User: A single histidine sits on a strand in the binding site of PTS sugar transporter subunit IIA from Mycoplasmopsis. How does this 68-residue minibinder meet it?

Target: MKFEIKNLINENSIFLNVQGQSHDEVLENICIMLEKNNFIENAQKFFNALIYRENIMSTALNDQIAVPHGISSTVLKPFVALVRLENEIDWNAKDNKPVKLLFVIGTSKTDRDHQIDILQMISLLSLDEQLIEFFLKTNDTEKIKNMIDEKDLYIY

Starting binder: DDALEEVIIRLDVIFLEMVRFFKGFSKNMDPDERKEMKKLLVRSFFQVKAAMIEEVEEEEEDRDDDDD

Predicted structure:
Amino acid sequence: MKFEIKNLINENSIFLNVQGQSHDEVLENICIMLEKNNFIENAQKFFNALIYRENIMSTALNDQIAVPHGISSTVLKPFVALVRLENEIDWNAKDNKPVKLLFVIGTSKTDRDHQIDILQMISLLSLDEQLIEFFLKTNDTEKIKNMIDEKDLYIY
Amino acid sequence: DDALEEVIIRLDVIFLEMVRFFKGFSKNMDPDERKEMKKLLVRSFFQVKAAMIEEVEEEEEDRDDDDD
């Protein structure tokens, strides 16, 4: 089964100007927002899953992008959140640049086999420099969603 | 059993390293060539994923057969 990005990212999973002064603070704030919007049932449980994965190896993809992701029973269905940070935050990136744009990915234990496919899709999307620049500069979630809907990213 | 989840994490790490390398390697590549290299990247990763999942399944089958 292939996932389409337009079904994974909607306006209620696009968060602009997310606050936080550190890696962990940003992730905590994101998990609270995800819980509020019913992507996860428990913010702390998902935060722990994200930190568990980050501790294995940083999810930074260079060029100010990271893809925090986690497998947790608290995830209601597979999701991707597009997150732009208010501050550039150290993510231990290989290029030594701080990050500003995150794609946060969650899968449940029952859907965990889909995580690598979603991660692959999002990581390949990050190779589109013009699209990433649009995400970094645009302040309108509806315009971001419309751009995502126009991309034909997942045809094999 | 978390064998599948451990394989997913290993593939995850490998794929992120491949993507980081591709970003540096392809930076000045002609757009058409870059598109073809992206296809090769995806196909190569699919083969690695299939092989690593098959290895886990074979190990589980061998353990089950030992219960004879």

Model: Binder D12 hydrogen-bonds to that histidine, target H69, and forms a salt bridge with target R53. Further along the binder's first helix, L16 rests against target M57, L61, V67 and L119, while its second helix reaches target I116, L124 and L127. All structures and binding changes here are computed, not measured.

User: Is binding better after V19->M, or not?

Model: Not better; it is predicted to be about the same. In the first helix, valine touches target L61 and S123. Methionine also reaches target L124 and L127, but binder R34 loses its hydrogen bond to the L127 backbone, so gain and loss may cancel. The starting sequence remains the working design.

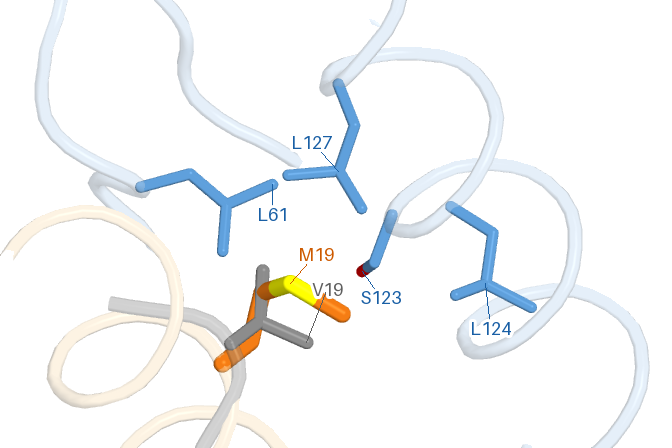
V19->M beside target L61, S123, L124 and L127, with the old side chain gray, the new one orange and target residues blue. In every panel, a dashed line is a polar contact in that particular model; the text follows the consensus of the predictions, so the two can differ.

User: Characterise the effect of E17->Q on binding.

Model: Neutral: predicted binding is essentially unaltered. Glutamine keeps this first-helix position against target M57 but gives up the salt bridge with target K94, suggesting that the charge pair contributes little. E17 stays.

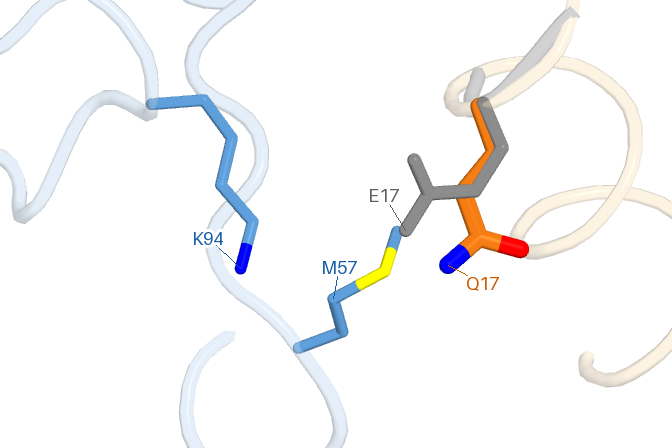
E17->Q with target M57 and K94.

User: What's the verdict on F15->L + L16->K + K23->D + L41->I?

Model: Unfavourable, with far weaker predicted binding, so the variant is dropped. It cannot be placed reliably, leaving its contacts unknown. Lysine at 16 would put a charge into a hydrophobic patch, and aspartate at 23 could not donate lysine's hydrogen bonds to target S126 and the L61 backbone. Both are plausible causes, but neither is isolated.

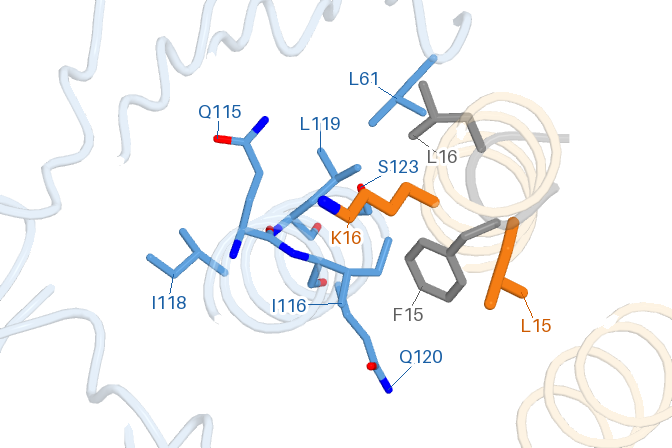
L16->K and F15->L laid onto the working design's pose, near target L61, I116, L119, Q120 and S123.

User: Explain what E5->A + L11->Y + L16->A + F45->V does to binding.

Model: It greatly impairs predicted binding and is not kept. Alanine at 16 only grazes target L61, where leucine fills a whole patch. Alanine at 5 has no lasting contact, tyrosine at 11 hardly reaches target I116, and position 45 shifts from I116 to target Q120 and L124. Lost hydrophobic packing is a likely cause, though no single mutation can be blamed.

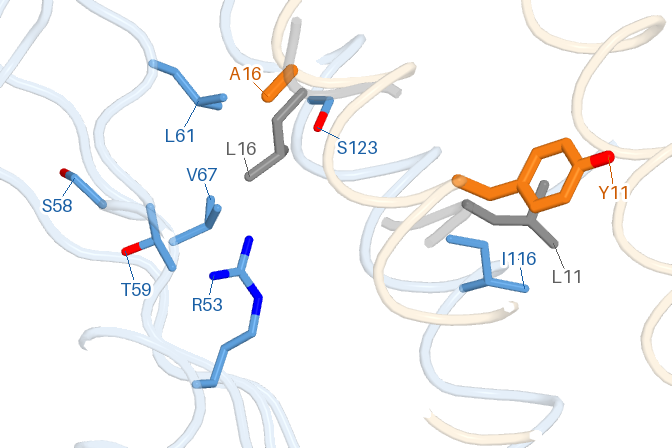
L16->A and L11->Y with target R53, L61, V67 and I116.

User: Is E5->S harmful or helpful to the complex?

Model: Neither; the prediction is roughly neutral. Early in the first helix, glutamate lies against target I71 and R112 and pairs with target K109. Serine merely brushes R112, so those contacts appear dispensable. The working design keeps E5.

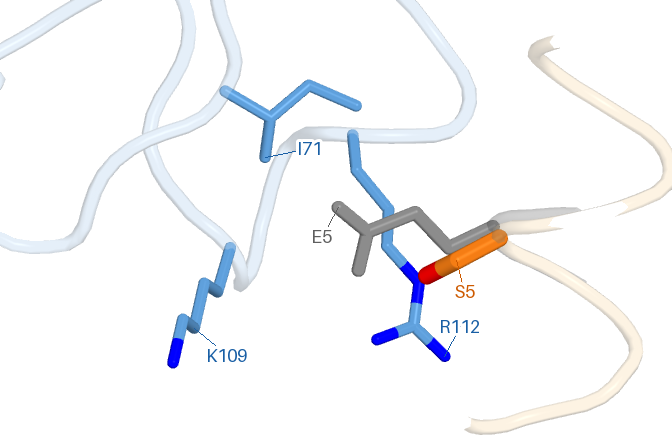
E5->S with target I71, K109 and R112.

User: Does binding improve after E5->D + I9->Q + F22->L + R34->N?

Model: No, it is predicted to be worse, and nothing carries forward. Aspartate at 5 moves the salt bridge from target K109 to R112, and asparagine at 34 loses the hydrogen bond to the target L127 backbone. Positions 9 and 22 still touch target I56 and L127, respectively. Polar glutamine may suit I56 poorly, but the mutations cannot be separated.

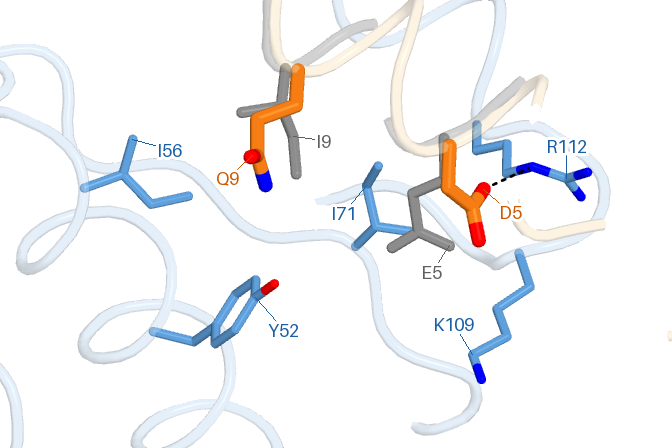
E5->D and I9->Q with target I56, I71, K109 and R112.

User: How would you characterise D1->N + D12->E + F15->M + K23->L?

Model: Unfavourable: modelled binding suffers, so the working design stands. The longer glutamate at 12 keeps the hydrogen bond to target H69 but loses the salt bridge with target R53. Methionine at 15 trades target S123 for I116, and leucine at 23 forfeits lysine's hydrogen bonds. These losses may outweigh new polar contacts with target R112 and E129.

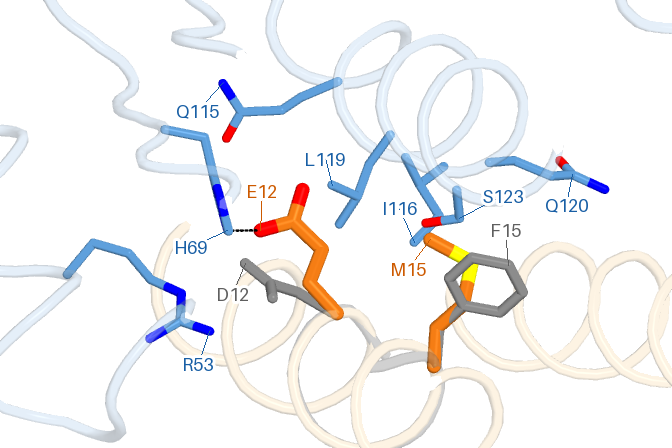
D12->E and F15->M with target R53, H69, I116, Q120 and S123.

User: What's the verdict on R20->W?

Model: Neutral, with predicted binding about the same. From the first helix, arginine touches target loop residues M57, L61, N62 and K94 and bonds to the A60 backbone. Tryptophan loses M57 and A60 but gains a backbone hydrogen bond with N62, while binder K23 pairs with target D63. The exchange seems even, and R20 stays.

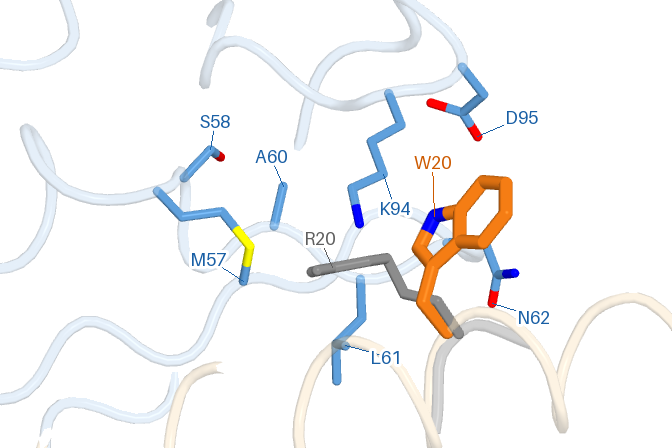
R20->W with target M57, A60, L61, N62 and K94.

User: Explain what V19->W does to binding.

Model: It impairs predicted binding, so V19 stays. Tryptophan reaches target L124 and L127 and bonds to the S123 backbone, but leaves L61. Binder I9 also loses target I56, and binder R34 its hydrogen bond. Since flexible methionine is tolerated here, the rigid ring may be too bulky to fit without shifting the binder.

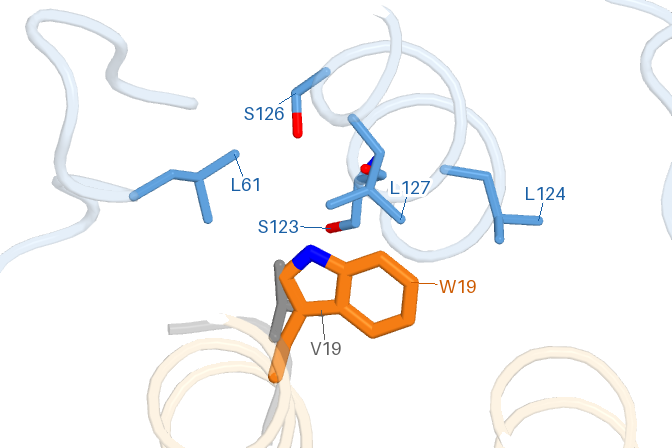
V19->W with target L61, S123, L124 and L127.

User: Is R20->V harmful or helpful?

Model: Neither; it is computed to be roughly neutral and is not adopted. Valine keeps only target L61 and K94. Binder E17 loses its salt bridge, while binder K23 gains one with target D63. With both valine and tryptophan tolerated, arginine's charge seems unnecessary here.

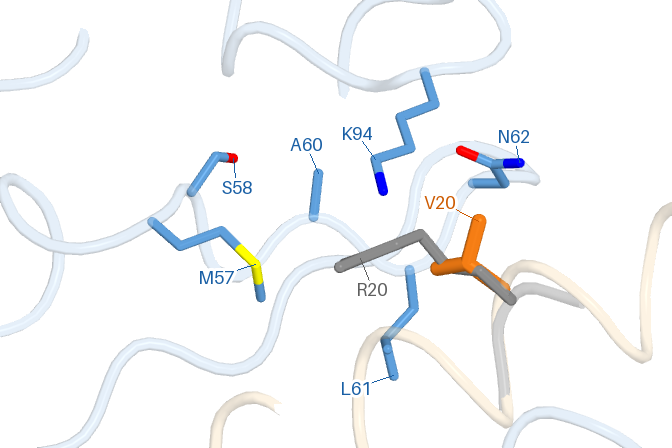
R20->V with target M57, A60, L61, N62 and K94.

User: Is binding better after L4->I + I9->V + V19->A + K38->R, or not?

Model: It is predicted to be far worse, and the variant is set aside. Alanine at 19 scarcely reaches target L61 and S123, and binder K23 loses its bond to the L61 backbone. Positions 4 and 9 keep their partners, and arginine at 38 adds target L124. A gap at 19 could contribute, but the contacts do not fully explain so large a drop.

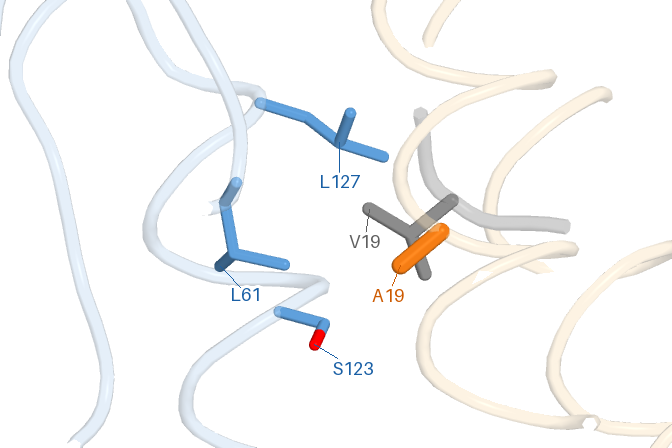
V19->A with target L61, S123 and L127.

User: Characterise the effect of F15->W.

Model: Favourable: predicted binding improves, and this becomes the working design. In the middle of the first helix, phenylalanine lies against target Q120 and S123. Tryptophan keeps both, adds target L119 and L124, and hydrogen-bonds to S123. Its broad ring and NH donor probably suit a helix face that mixes leucines with polar side chains.

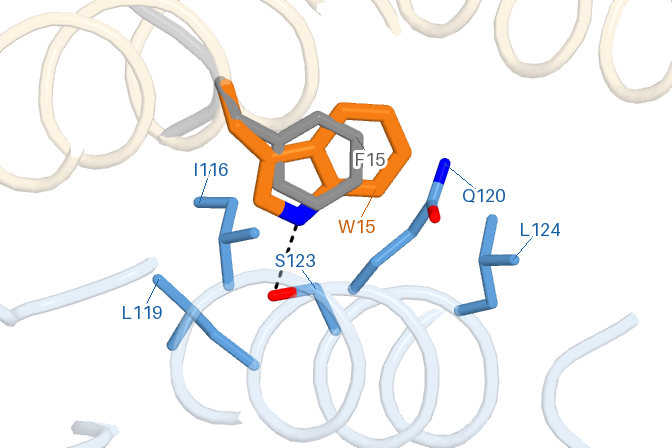
F15->W with target L119, Q120, S123 and L124.

User: What's the verdict on D1->Y + D12->W + W15->L + F45->Y?

Model: Unfavourable, with much weaker binding expected, so none is kept. Tryptophan at 12 touches more of the target but loses the salt bridge with R53 and the hydrogen bond to H69. It may also crowd binder L16, which loses target V67 and L119. Leucine at 15 gives up the hydrogen bond to target S123, while positions 1 and 45 let go of target R112 and I116. Any of these could contribute.

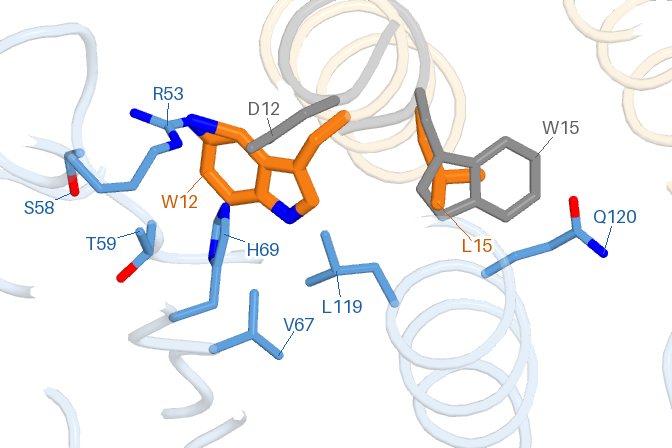
D12->W and W15->L with target R53, V67, H69, L119 and Q120.

User: Explain what D1->L + V13->L + R20->I + K38->L does.

Model: It enhances predicted binding, and all four join the working design. Leucine at 1 trades a backbone hydrogen bond with target R112 for contact with target Y52. Leucine at 13 spans target I56 as well as M57, and leucine at 38, in the second helix, adds target S123 to L124 and L127. Isoleucine at 20 touches target L61 and K94 without placing a positive charge beside that lysine. Better hydrophobic matching and less repulsion may explain the shared gain, even though binder W15 exchanges target L119 and L124 for I116.

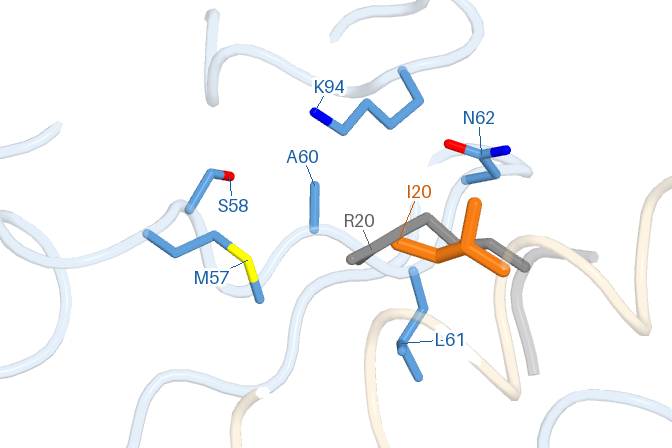
R20->I with target M57, A60, L61, N62 and K94.

User: Is I9->L harmful or helpful to the complex?

Model: Neither; predicted binding hardly moves, so I9 stays. Both side chains rest on target I56, which seems to accept either shape. Binder L1 loses target Y52 without evident cost.

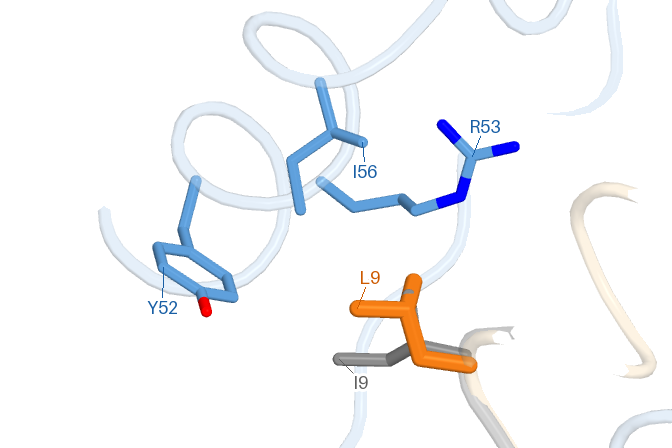
I9->L with target Y52, R53 and I56.

User: Is binding better after E5->K + W15->R + K23->Q + R43->K?

Model: No, it is predicted to be far worse and is discarded. No dependable bound arrangement emerges, so explanations rest on the old contacts. Lysine at 5 would face positive target K109 and R112, arginine at 15 would replace the ring against target I116, Q120 and S123, and glutamine at 23 could not form the salt bridge with target D63. Their separate effects are unknown.

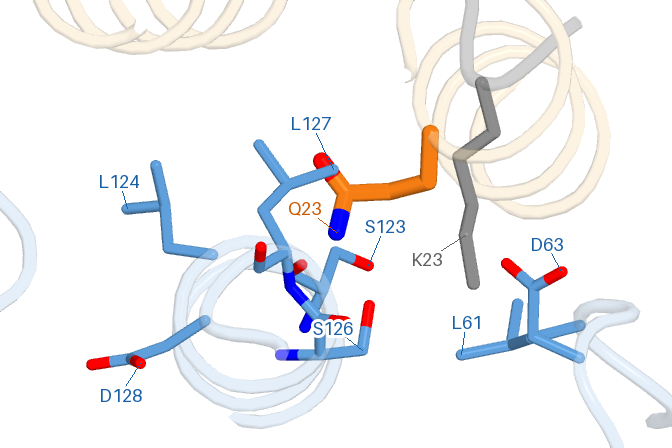
K23->Q laid onto the working design's pose, near target L61, D63, S126 and L127.

User: Which design is best overall, and what does this target want from a binder?

Model: The best carries D1->L + V13->L + F15->W + R20->I + K38->L. It has a confidently modelled interface and is predicted to bind far better than the start.

Final binder: LDALEEVIIRLDLIWLEMVIFFKGFSKNMDPDERKEMLKLLVRSFFQVKAAMIEEVEEEEEDRDDDDD

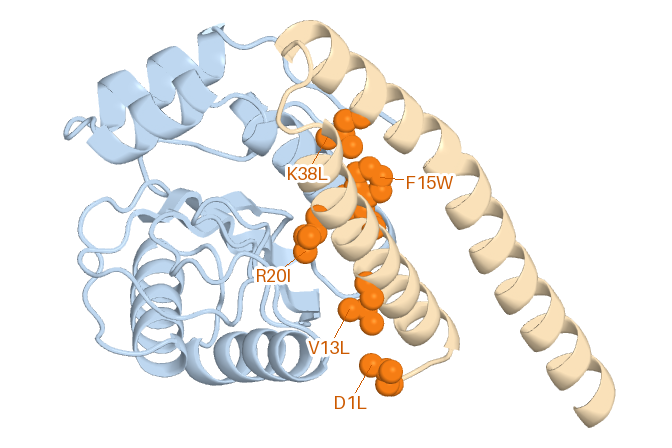
The final complex, with the target pale blue, the binder pale orange and side chains that differ from the start as orange spheres.

The predictions favour a largely hydrophobic first helix with a few well-placed polar groups. The clearest preference is tryptophan at binder 15, hydrogen-bonded to target S123. Aliphatic residues at binder 1, 13, 20 and 38 help as a group, facing target Y52, I56, M57, L61, L124 and L127. Binder 19 suits valine or methionine, and binder 9 isoleucine or leucine.

They also favour keeping binder D12 against target R53 and H69, binder L16 by target M57, and binder K23 by target L61 and D63, although that evidence comes only from combined mutations. The starting salt bridges from binder E5 and E17 each appear optional. Avoid tryptophan at binder 19 and, more tentatively, alanine at 16 or 19, a charge at 15 or 16, and anything larger than aspartate facing the target's histidine.